# Side-chain substitutions in an antibody Fv against NapD

The target was the chaperone NapD from Pseudomonadota: MNIAGVLIHSLPGSTETVKHSLTTLPGVEVHAVSADGRMVVTVEGESADALADAFRGFNNMSGVLSAAMVYHHFDSDSGQET

The starting binder was an antibody Fv, numbered sequentially along each chain: VH: QVQLVQSGAEVKKPGSSVKVSCKASGGSISDNAISWVRQAPGQGLEWMGWILPIFGLTNYAQKFQGRVIITADESSNTAYMELNSLKSEDTAVYYCAKIKARLFPRRGFASLSALDIWGQGTMVTVSS VL: DIVLTQTPLSLPVSLGDQASISCRSSQSLVSIHGKTNFHWYLQKPGQSPKLLIYKVSNRASGVPDRFSGSGSGTDFTLKISRVEAEDLGVYFCSQYDASPDYTFGAGTKLELK

Here is the predicted structure of the unmutated complex.
């Protein structure tokens, strides 16, 4: 299991739209949203390349100002936690 | 297990400020999300705001926007809530409480946003 | 903001009674992975609130199985199958939506007749 933590900053008027779009993506969870449009998001995927593609997708999403990967974990050992 | 111990009761005059501390033990404050909730005498619970120290994020209830400042200090393992321009209606018990927040959604993080550990409360009395 | 409306505000009981407390949300609550961030707290006299039920129906550690939570959408219920003296106090419902809003119901006081 590969997982990344992402801090997303949306335009203030787009926060609900961005949150909704994120929750429709496979493997994506929104964990917290601040009033100024920052979101704590995790994404899980089958490979490092899948996570990189999802991350690029966040940066291109309408209403997103920025997305920063704050950490990632690539699990070569069947779901072992770090 | 994380435990939260708050500073002692305070008596304040209108127009002044109060800063309540919430010291964590049994775990790091920076590994946790901290919320502040108050309760006026004989009244219900009112959420004030939260801090996610690991992400450097704060969020305040609209009612308190501009009057409340929530901070965390990793070196002292303590969160703080400061409320400015005090009024008599700010007389309340102020609680800090822990939200479980983990970056990896395993057991309890993705399923919990509850306030699972509460401090003992700090009475703040605002009177002339 | 989301408003939670509890009924009743006061619930007089005899020990051994069944008790039921309702909480209605002004909006349908968002479910994440099939779960809803709706919770119940008990505040006993002179104490801090304590988590009782989280995510609608999950009992917190140490909570007896006479407590059960249910509901979906806008309507949620806490039931106590057989009230004991230690259950007396004020019950609060709460919700957290990741749209930076944490709210509480006004509380239901469970008290002896």
């Amino acid at each position: 299991m590969n997982i990344a933590g992402v801090l997303i900053h949306s335009l203030p008027g787009s926060t609900e739209t961005v949150k909704h779009s994120l929750t429709t993506l496979p493997g994506v969870e929104v964990h917290a949203v601040s009033a100024d449009g920052r979101m704590v998001v995790t994404v899980e995927g089958e490979s490092a390349d899948a996570l990189a593609d999802a991350f690029r997708g966040f940066n291109n999403m309408s209403g997103v100002l920025s997305a920063a990967m704050v950490y990632h974990h690539f699990d070569s050992d069947s779901g072992q936690e770090t | 297990q994380v435990q939260l111990v708050q500073s002692g009761a305070e008596v304040k005059k209108p127009g002044s400020s109060v800063k309540v501390s919430c010291k964590a033990s049994g775990g790091s404050i920076s590994d946790n999300a901290i919320s502040w909730v108050r309760q006026a005498p004989g009244q219900g619970l009112e959420w004030m705001g939260w801090i996610l120290p690991i992400f450097g994020l704060t969020n305040y209830a609209q009612k308190f926007q501009g009057r409340v400042i929530i901070t965390a200090d990793e070196s002292s393992n303590t969160a703080y809530m400061e409320l400015n321009s005090l009024k008599s209606e700010d007389t309340a018990v102020y609680y800090c409480a822990k939200i479980k927040a983990r970056l990896f959604p395993r057991r309890g993080f993705a399923s919990l946003s509850a306030l699972d550990i509460w401090g003992q409360g700090t009475m703040v009395t605002v009177s002339s | 903001d989301i408003v939670l409306t509890q009924t009743p505000l006061s619930l007089p009981v005899s020990l051994g009674d069944q008790a039921s407390i309702s909480c209605r949300s002004s909006q349908s609550l968002v479910s994440i992975h099939g779960k809803t961030n709706f919770h119940w707290y008990l505040q006993k006299p002179g104490q801090s609130p304590k988590l009782l039920i989280y995510k609608v129906s999950n009992r917190a550690s140490g909570v007896p199985d006479r407590f059960s939570g249910s509901g979906s959408g806008t309507d949620f219920t806490l039931k106590i199958s057989r009230v004991e003296a230690e259950d007396l106090g004020v019950y609060f419902c709460s919700q957290y939506d990741a749209s930076p809003d944490y709210t509480f119901g006004a509380g239901t006081k469970l008290e002896l007749k």

The site on NapD comprised strands bearing Glu29 to Ser34, Arg38, Val40 and Val70 to His73, the helical residues Glu16 and Lys19, and a tail ending at Thr82. All structures and outcomes here were computed, not measured. The starting Fv, the first lead, had no reliably predicted binding position.

## Round 1: heavy-chain Phe109→Tyr, light-chain Ala98→Phe and Ser99→Pro

The modelled interface deteriorated. The substitutions added a hydroxyl to the third heavy-chain loop, and bulk and rigidity to the third light-chain loop, but no dependable pose emerged to explain the decline.

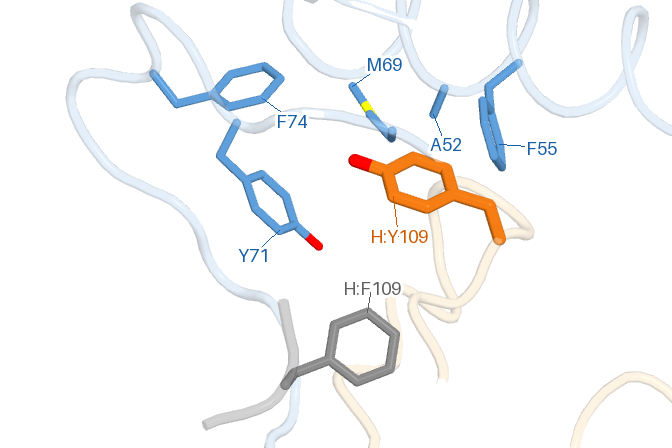
Heavy-chain Phe109→Tyr near NapD Phe55, Met69 and Tyr71, with the old binder overlaid on the new pose (old side chain gray, new orange, target blue). Only one of the repeated predictions is pictured each time, with dashes for its possible hydrogen bonds; the text counts only contacts that most of the models share.

## Round 2: heavy-chain Leu57→Lys and Asn59→Arg, light-chain Ser99→Ile

This combination also made the modelled interface deteriorate. The second heavy-chain loop gained two positive charges, and the light chain a branched hydrophobic group. Docking stayed uncertain, leaving the cause unknown.

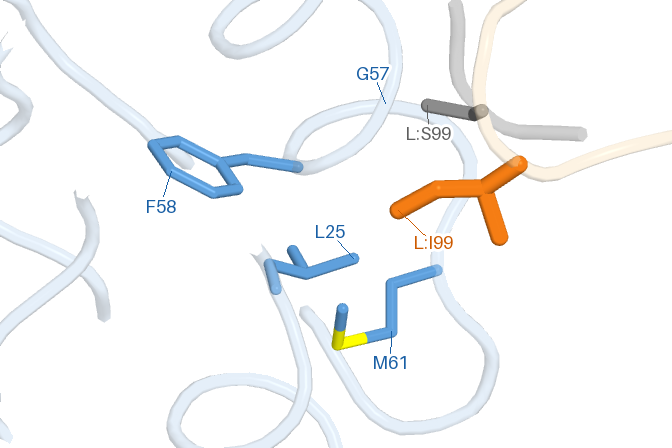
Light-chain Ser99→Ile near NapD Leu25, Phe58 and Met61, with the old binder overlaid on the new pose.

## Round 3: heavy-chain Pro105→Lys, light-chain His33→Thr and Ala98→Lys

Again the modelled interface deteriorated. Two added lysines did not settle the Fv on its acidic target, and there were no trustworthy contacts to interpret.

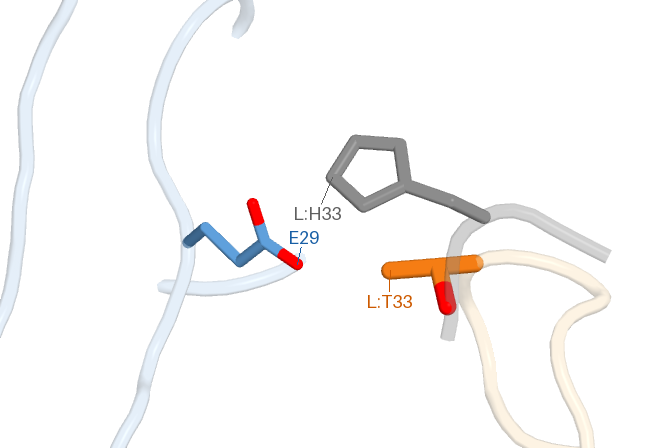
Light-chain His33→Thr with NapD Glu29.

## Round 4: heavy-chain Pro105→Ser and Arg106→Lys

The modelled interface was essentially unchanged. Serine relaxed a backbone constraint and lysine preserved the charge, but the pose remained unresolved.

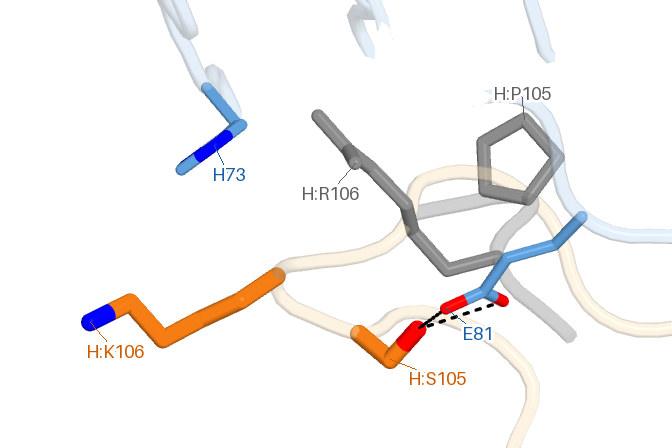
Heavy-chain Pro105→Ser and Arg106→Lys near NapD His73 and Glu81, with the old binder overlaid on the new pose.

## Round 5: heavy-chain Leu52→Phe, light-chain Asp97→Gln

The modelled interface held about level. Contacts did become discernible: the new phenylalanine rested against NapD Val40, and the glutamine's backbone hydrogen-bonded to NapD Lys19. They brought no overall advantage, and the starting design remained the current lead.

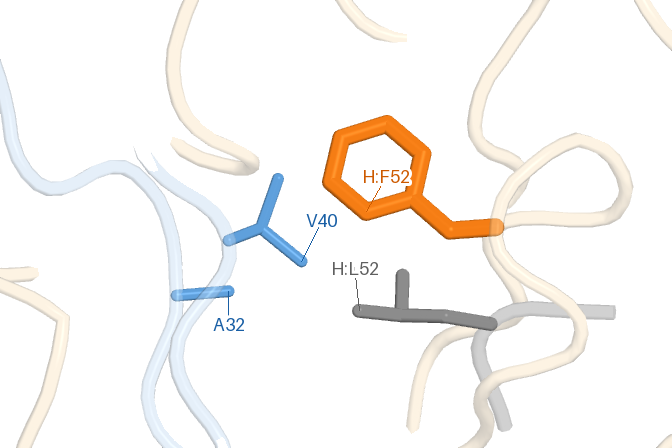
Heavy-chain Leu52→Phe with NapD Ala32 and Val40.

## Round 6: heavy-chain Leu57→Trp, light-chain Asp97→Gln

Here the modelled interface deteriorated. The same glutamine, now paired with a bulky tryptophan, gave no credible pose, so it was evidently insufficient to anchor the Fv.

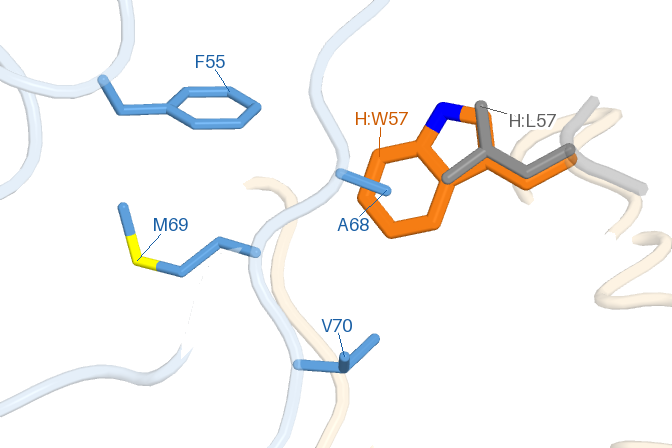
Heavy-chain Leu57→Trp near NapD Phe55, Met69 and Val70, with the old binder overlaid on the new pose.

## Round 7: heavy-chain Ala110→Val, light-chain Ser99→Gly

The modelled interface neither improved nor deteriorated appreciably. Enlarging one small side chain and removing another left the Fv's placement in doubt.

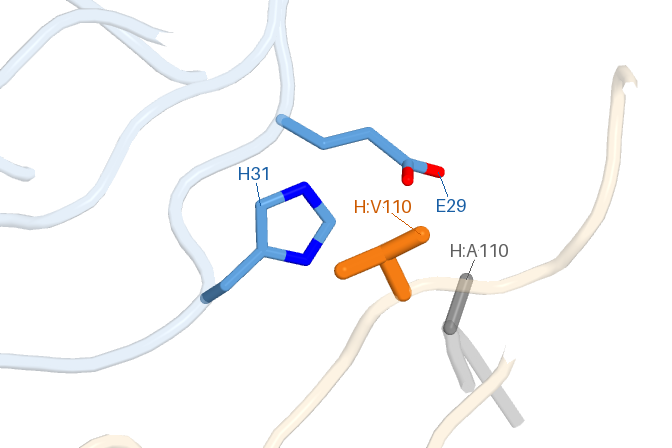
Heavy-chain Ala110→Val with NapD Glu29 and His31.

## Round 8: heavy-chain Phe104→Leu, light-chain Ile32→Leu

These substitutions left the modelled interface much as it was. Both kept hydrophobic character, and docking remained unsettled.

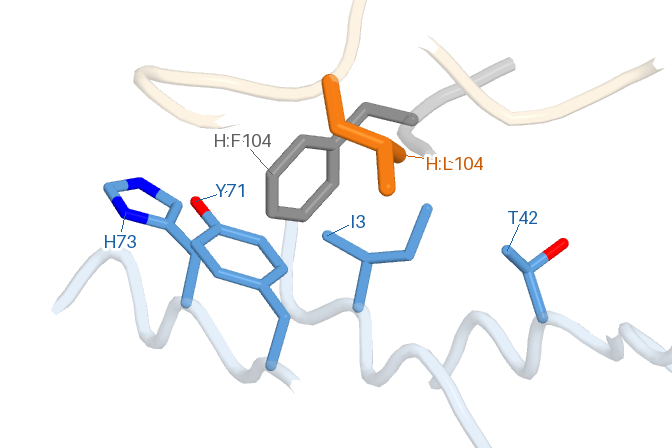
Heavy-chain Phe104→Leu with NapD Ile3, Thr42, Tyr71 and His73.

## Round 9: heavy-chain Arg102→Lys and Ser111→Gly, light-chain Ala98→Pro

The modelled interface improved greatly, and this variant became the current lead. A defined pose appeared, with light-chain Pro98 nestled against NapD Lys19, Val30, His31 and Ala32. The backbone of heavy-chain Gly111 hydrogen-bonded to NapD His31, while heavy-chain Lys102 only grazed the tail.

Proline may have supplied a compact, rigid packing surface, and glycine room for a close backbone approach. Their separate contributions, and the lysine's, were not isolated.

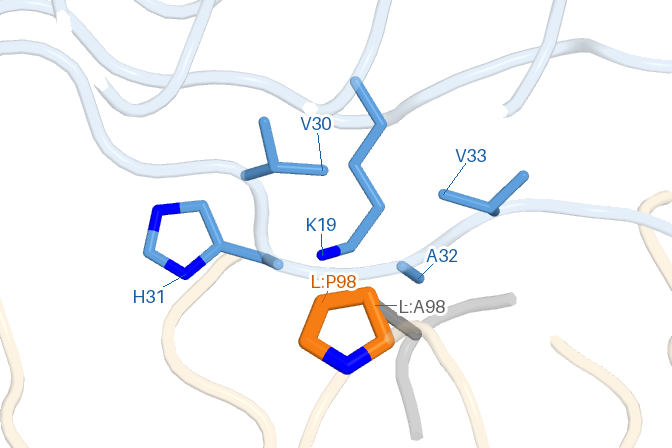
Light-chain Ala98→Pro with NapD Lys19 and Val30 to Val33.

## Round 10: heavy-chain Asn59→Glu and Leu103→Ser, light-chain Ile32→Arg

The modelled interface deteriorated sharply. Heavy-chain Asn59 had hydrogen-bonded to the backbone at NapD Val33 and Ala35. Glutamate, longer and lacking the amide donor, kept only the Val33 bond. Heavy-chain Ser103 lost leucine's backbone pairing with NapD Gln80 and its packing against Thr82. Light-chain Arg32 lay against NapD Thr23 and Thr24, whereas isoleucine had met Glu29.

The pose shifted, also detaching heavy-chain Trp50 from NapD Val33 and Ser34, and heavy-chain Thr58 from Ala35. These losses probably outweighed the few new contacts.

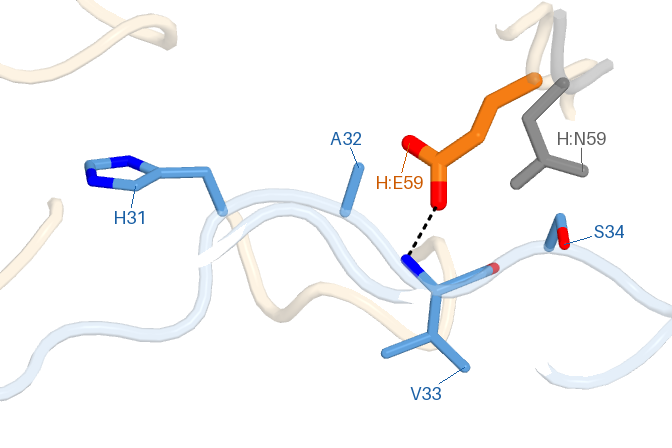
Heavy-chain Asn59→Glu near NapD His31 to Ser34, with the old binder overlaid on the new pose.

## Round 11: heavy-chain Leu57→Phe, light-chain Lys55→Val

With this pair the modelled interface deteriorated. Phenylalanine extended leucine's packing on NapD Ser34 and Arg38 to Ala32 and Val40, but valine could not maintain lysine's salt bridge to NapD Glu81. The pose moved, costing the same heavy-chain Trp50 and Thr58 contacts as before. Broader packing apparently did not repay those losses.

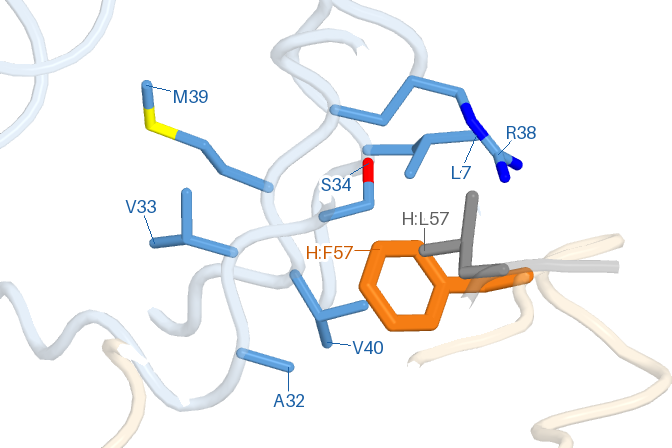
Heavy-chain Leu57→Phe with NapD Ala32, Ser34, Arg38 and Val40.

## Round 12: heavy-chain Phe55→Tyr and Ala101→Ser

A large improvement in the modelled interface made this variant the current lead. Heavy-chain Phe55 had lain against NapD Val40, whereas tyrosine covered Leu7 and Val70 as well. Heavy-chain Ser101 kept alanine's backbone pairing with NapD Thr82 and added hydrogen bonds to it through both backbone and hydroxyl. Each substitution extended an existing contact, so either or both could have produced the gain.

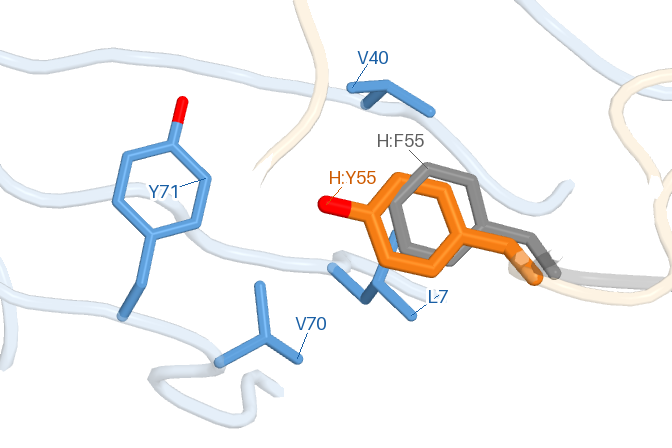
Heavy-chain Phe55→Tyr with NapD Leu7, Val40, Val70 and Tyr71.

## Round 13: heavy-chain Gly56→Tyr, light-chain Tyr96→Glu

The modelled interface deteriorated severely, and no reliable pose survived. Heavy-chain Gly56 had brushed NapD Arg38, perhaps with little room for a ring. Light-chain Tyr96 had hydrogen-bonded to the backbone of NapD His31, a role the shorter, charged glutamate would probably struggle to fill.

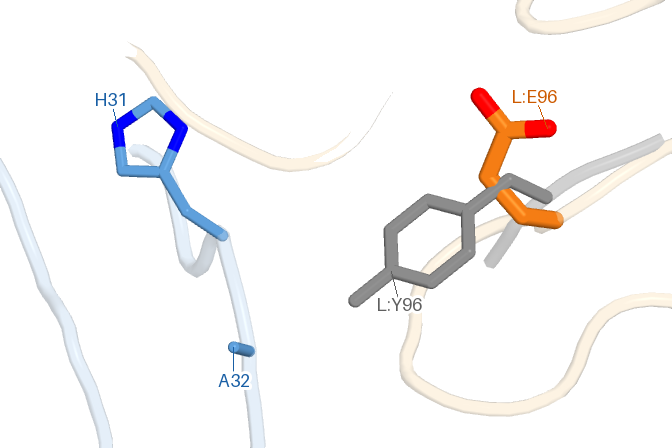
Light-chain Tyr96→Glu near NapD His31 and Ala32, with the variant overlaid on the earlier pose.

## Round 14: heavy-chain Phe109→Asn, Gly111→Lys and Asp116→Glu

These substitutions caused a marked deterioration of the modelled interface. Heavy-chain Lys111 lost glycine's backbone bond to NapD His31, possibly through crowding. Heavy-chain Asn109 traded faint contacts with NapD Val40 and Tyr71 for one with Glu44, and heavy-chain Glu116 no longer skimmed Thr82. The pose shifted, forming some new contacts but separating heavy-chain Trp50, Tyr55 and Lys98 from NapD Val33, Val40 and Thr82, respectively.

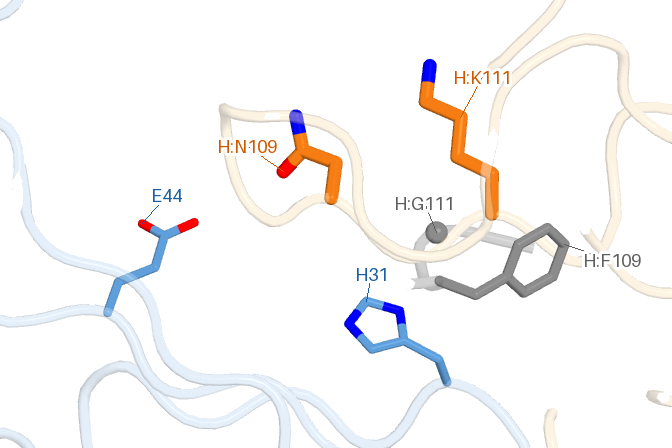
Heavy-chain Gly111→Lys and Phe109→Asn with NapD His31 and Glu44.

## Round 15: heavy-chain Leu57→Met and Phe104→Tyr, light-chain His33→Asn

The modelled interface showed little net change, and the current lead stood. Methionine additionally reached NapD Val40. Tyrosine kept phenylalanine's packing on NapD Ile3, Tyr71, Ser78 and Gly79 and added His73, while asparagine exchanged a glancing contact with NapD Glu44 for one with Glu29. The heavy-chain backbone also gained bonds to NapD Arg38. Why these additions did not help was unclear.

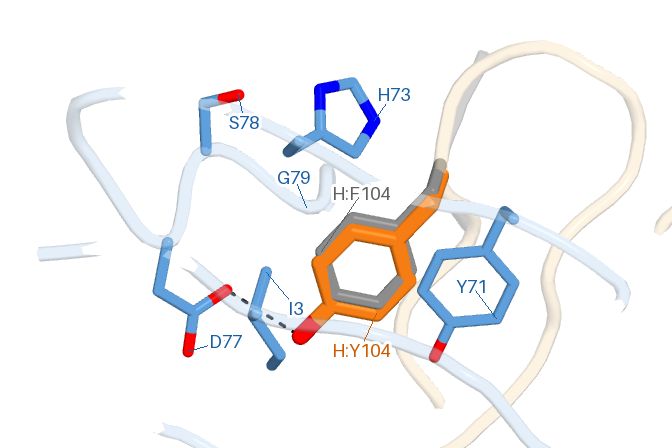
Heavy-chain Phe104→Tyr with NapD Ile3, Tyr71, His73, Ser78 and Gly79.

## Round 16: heavy-chain Leu52→Ile and Phe104→Tyr

The modelled interface improved, and the variant became the current lead. Isoleucine, like leucine, made only marginal contact with NapD Ala32 and Val40. Tyrosine again added packing against NapD His73. That contact may have helped, but it had brought no net gain alongside the previous round's substitutions, so tyrosine could not be credited alone.

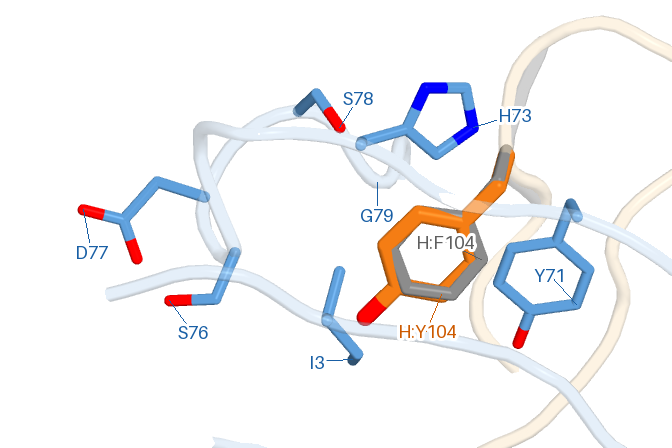
Heavy-chain Phe104→Tyr with NapD Ile3, Tyr71, His73 and Ser76 to Gly79.

## Round 17: heavy-chain Tyr55→Ser, Asn59→Ser and Leu103→Thr

The modelled interface deteriorated substantially. Heavy-chain Ser55 lost the ring's packing on NapD Leu7, Val40 and Val70. Heavy-chain Ser59, shorter than asparagine, merely approached NapD Val33 and Ala35 without the former hydrogen bonds. Threonine kept the backbone pairing with NapD Gln80 and added a side-chain bond there, apparently too little to compensate.

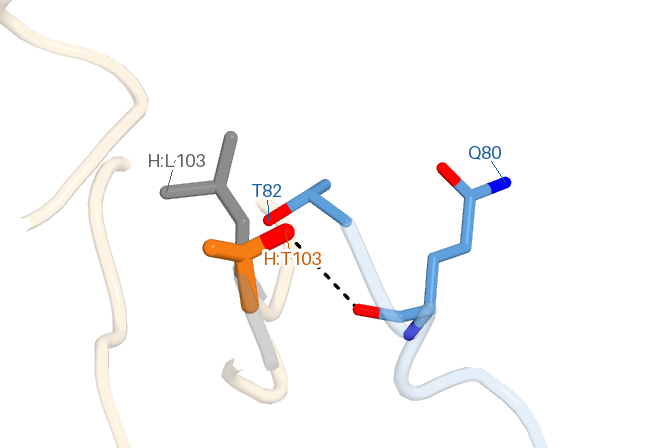
Heavy-chain Leu103→Thr with NapD Gln80 and Thr82.

## The resulting design

The best design came from round 16, with a confidently modelled interface greatly improved over the start: VH: QVQLVQSGAEVKKPGSSVKVSCKASGGSISDNAISWVRQAPGQGLEWMGWIIPIYGLTNYAQKFQGRVIITADESSNTAYMELNSLKSEDTAVYYCAKIKSKLYPRRGFAGLSALDIWGQGTMVTVSS VL: DIVLTQTPLSLPVSLGDQASISCRSSQSLVSIHGKTNFHWYLQKPGQSPKLLIYKVSNRASGVPDRFSGSGSGTDFTLKISRVEAEDLGVYFCSQYDPSPDYTFGAGTKLELK

It carried heavy-chain Leu52→Ile, Phe55→Tyr, Ala101→Ser, Arg102→Lys, Phe104→Tyr and Ser111→Gly, plus light-chain Ala98→Pro.

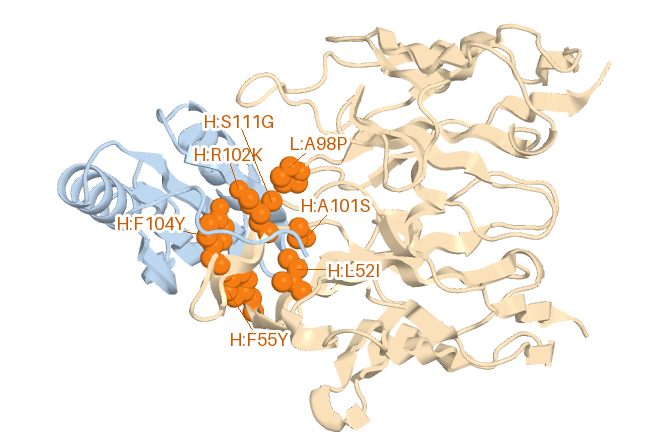
The final complex, with NapD pale blue, the Fv pale orange and the substituted side chains as orange spheres.

## What NapD favored in a binder

The predictions favored aromatic packing on the strands: heavy-chain Tyr55 over NapD Leu7, Val40 and Val70, heavy-chain Tyr104 against Ile3, Tyr71 and His73, and heavy-chain Trp50 along Ala32 to Ser34. Around NapD His31, they favored compact residues at heavy-chain Gly111 and light-chain Pro98, with hydrogen bonding from light-chain Tyr96.

Backbone recognition came from heavy-chain Thr58 and the Asn59 amide at NapD Val33 and Ala35, and from heavy-chain Lys98, Ser101 and Leu103 along the tail. Complementary polar groups completed the modelled interface: heavy-chain Lys100 with NapD Glu81, light-chain Asp97 with NapD Lys19, and light-chain Ser99 with NapD Glu16.

The predictions disfavored combinations that enlarged heavy-chain Gly56 or Gly111, removed the ring from heavy-chain Tyr55 or light-chain Tyr96, replaced heavy-chain Asn59, or put a ring at heavy-chain position 57. Because substitutions always came together, these cautions remain inferences. Overall, the predictions favored modest extensions of existing contacts that preserved the pose.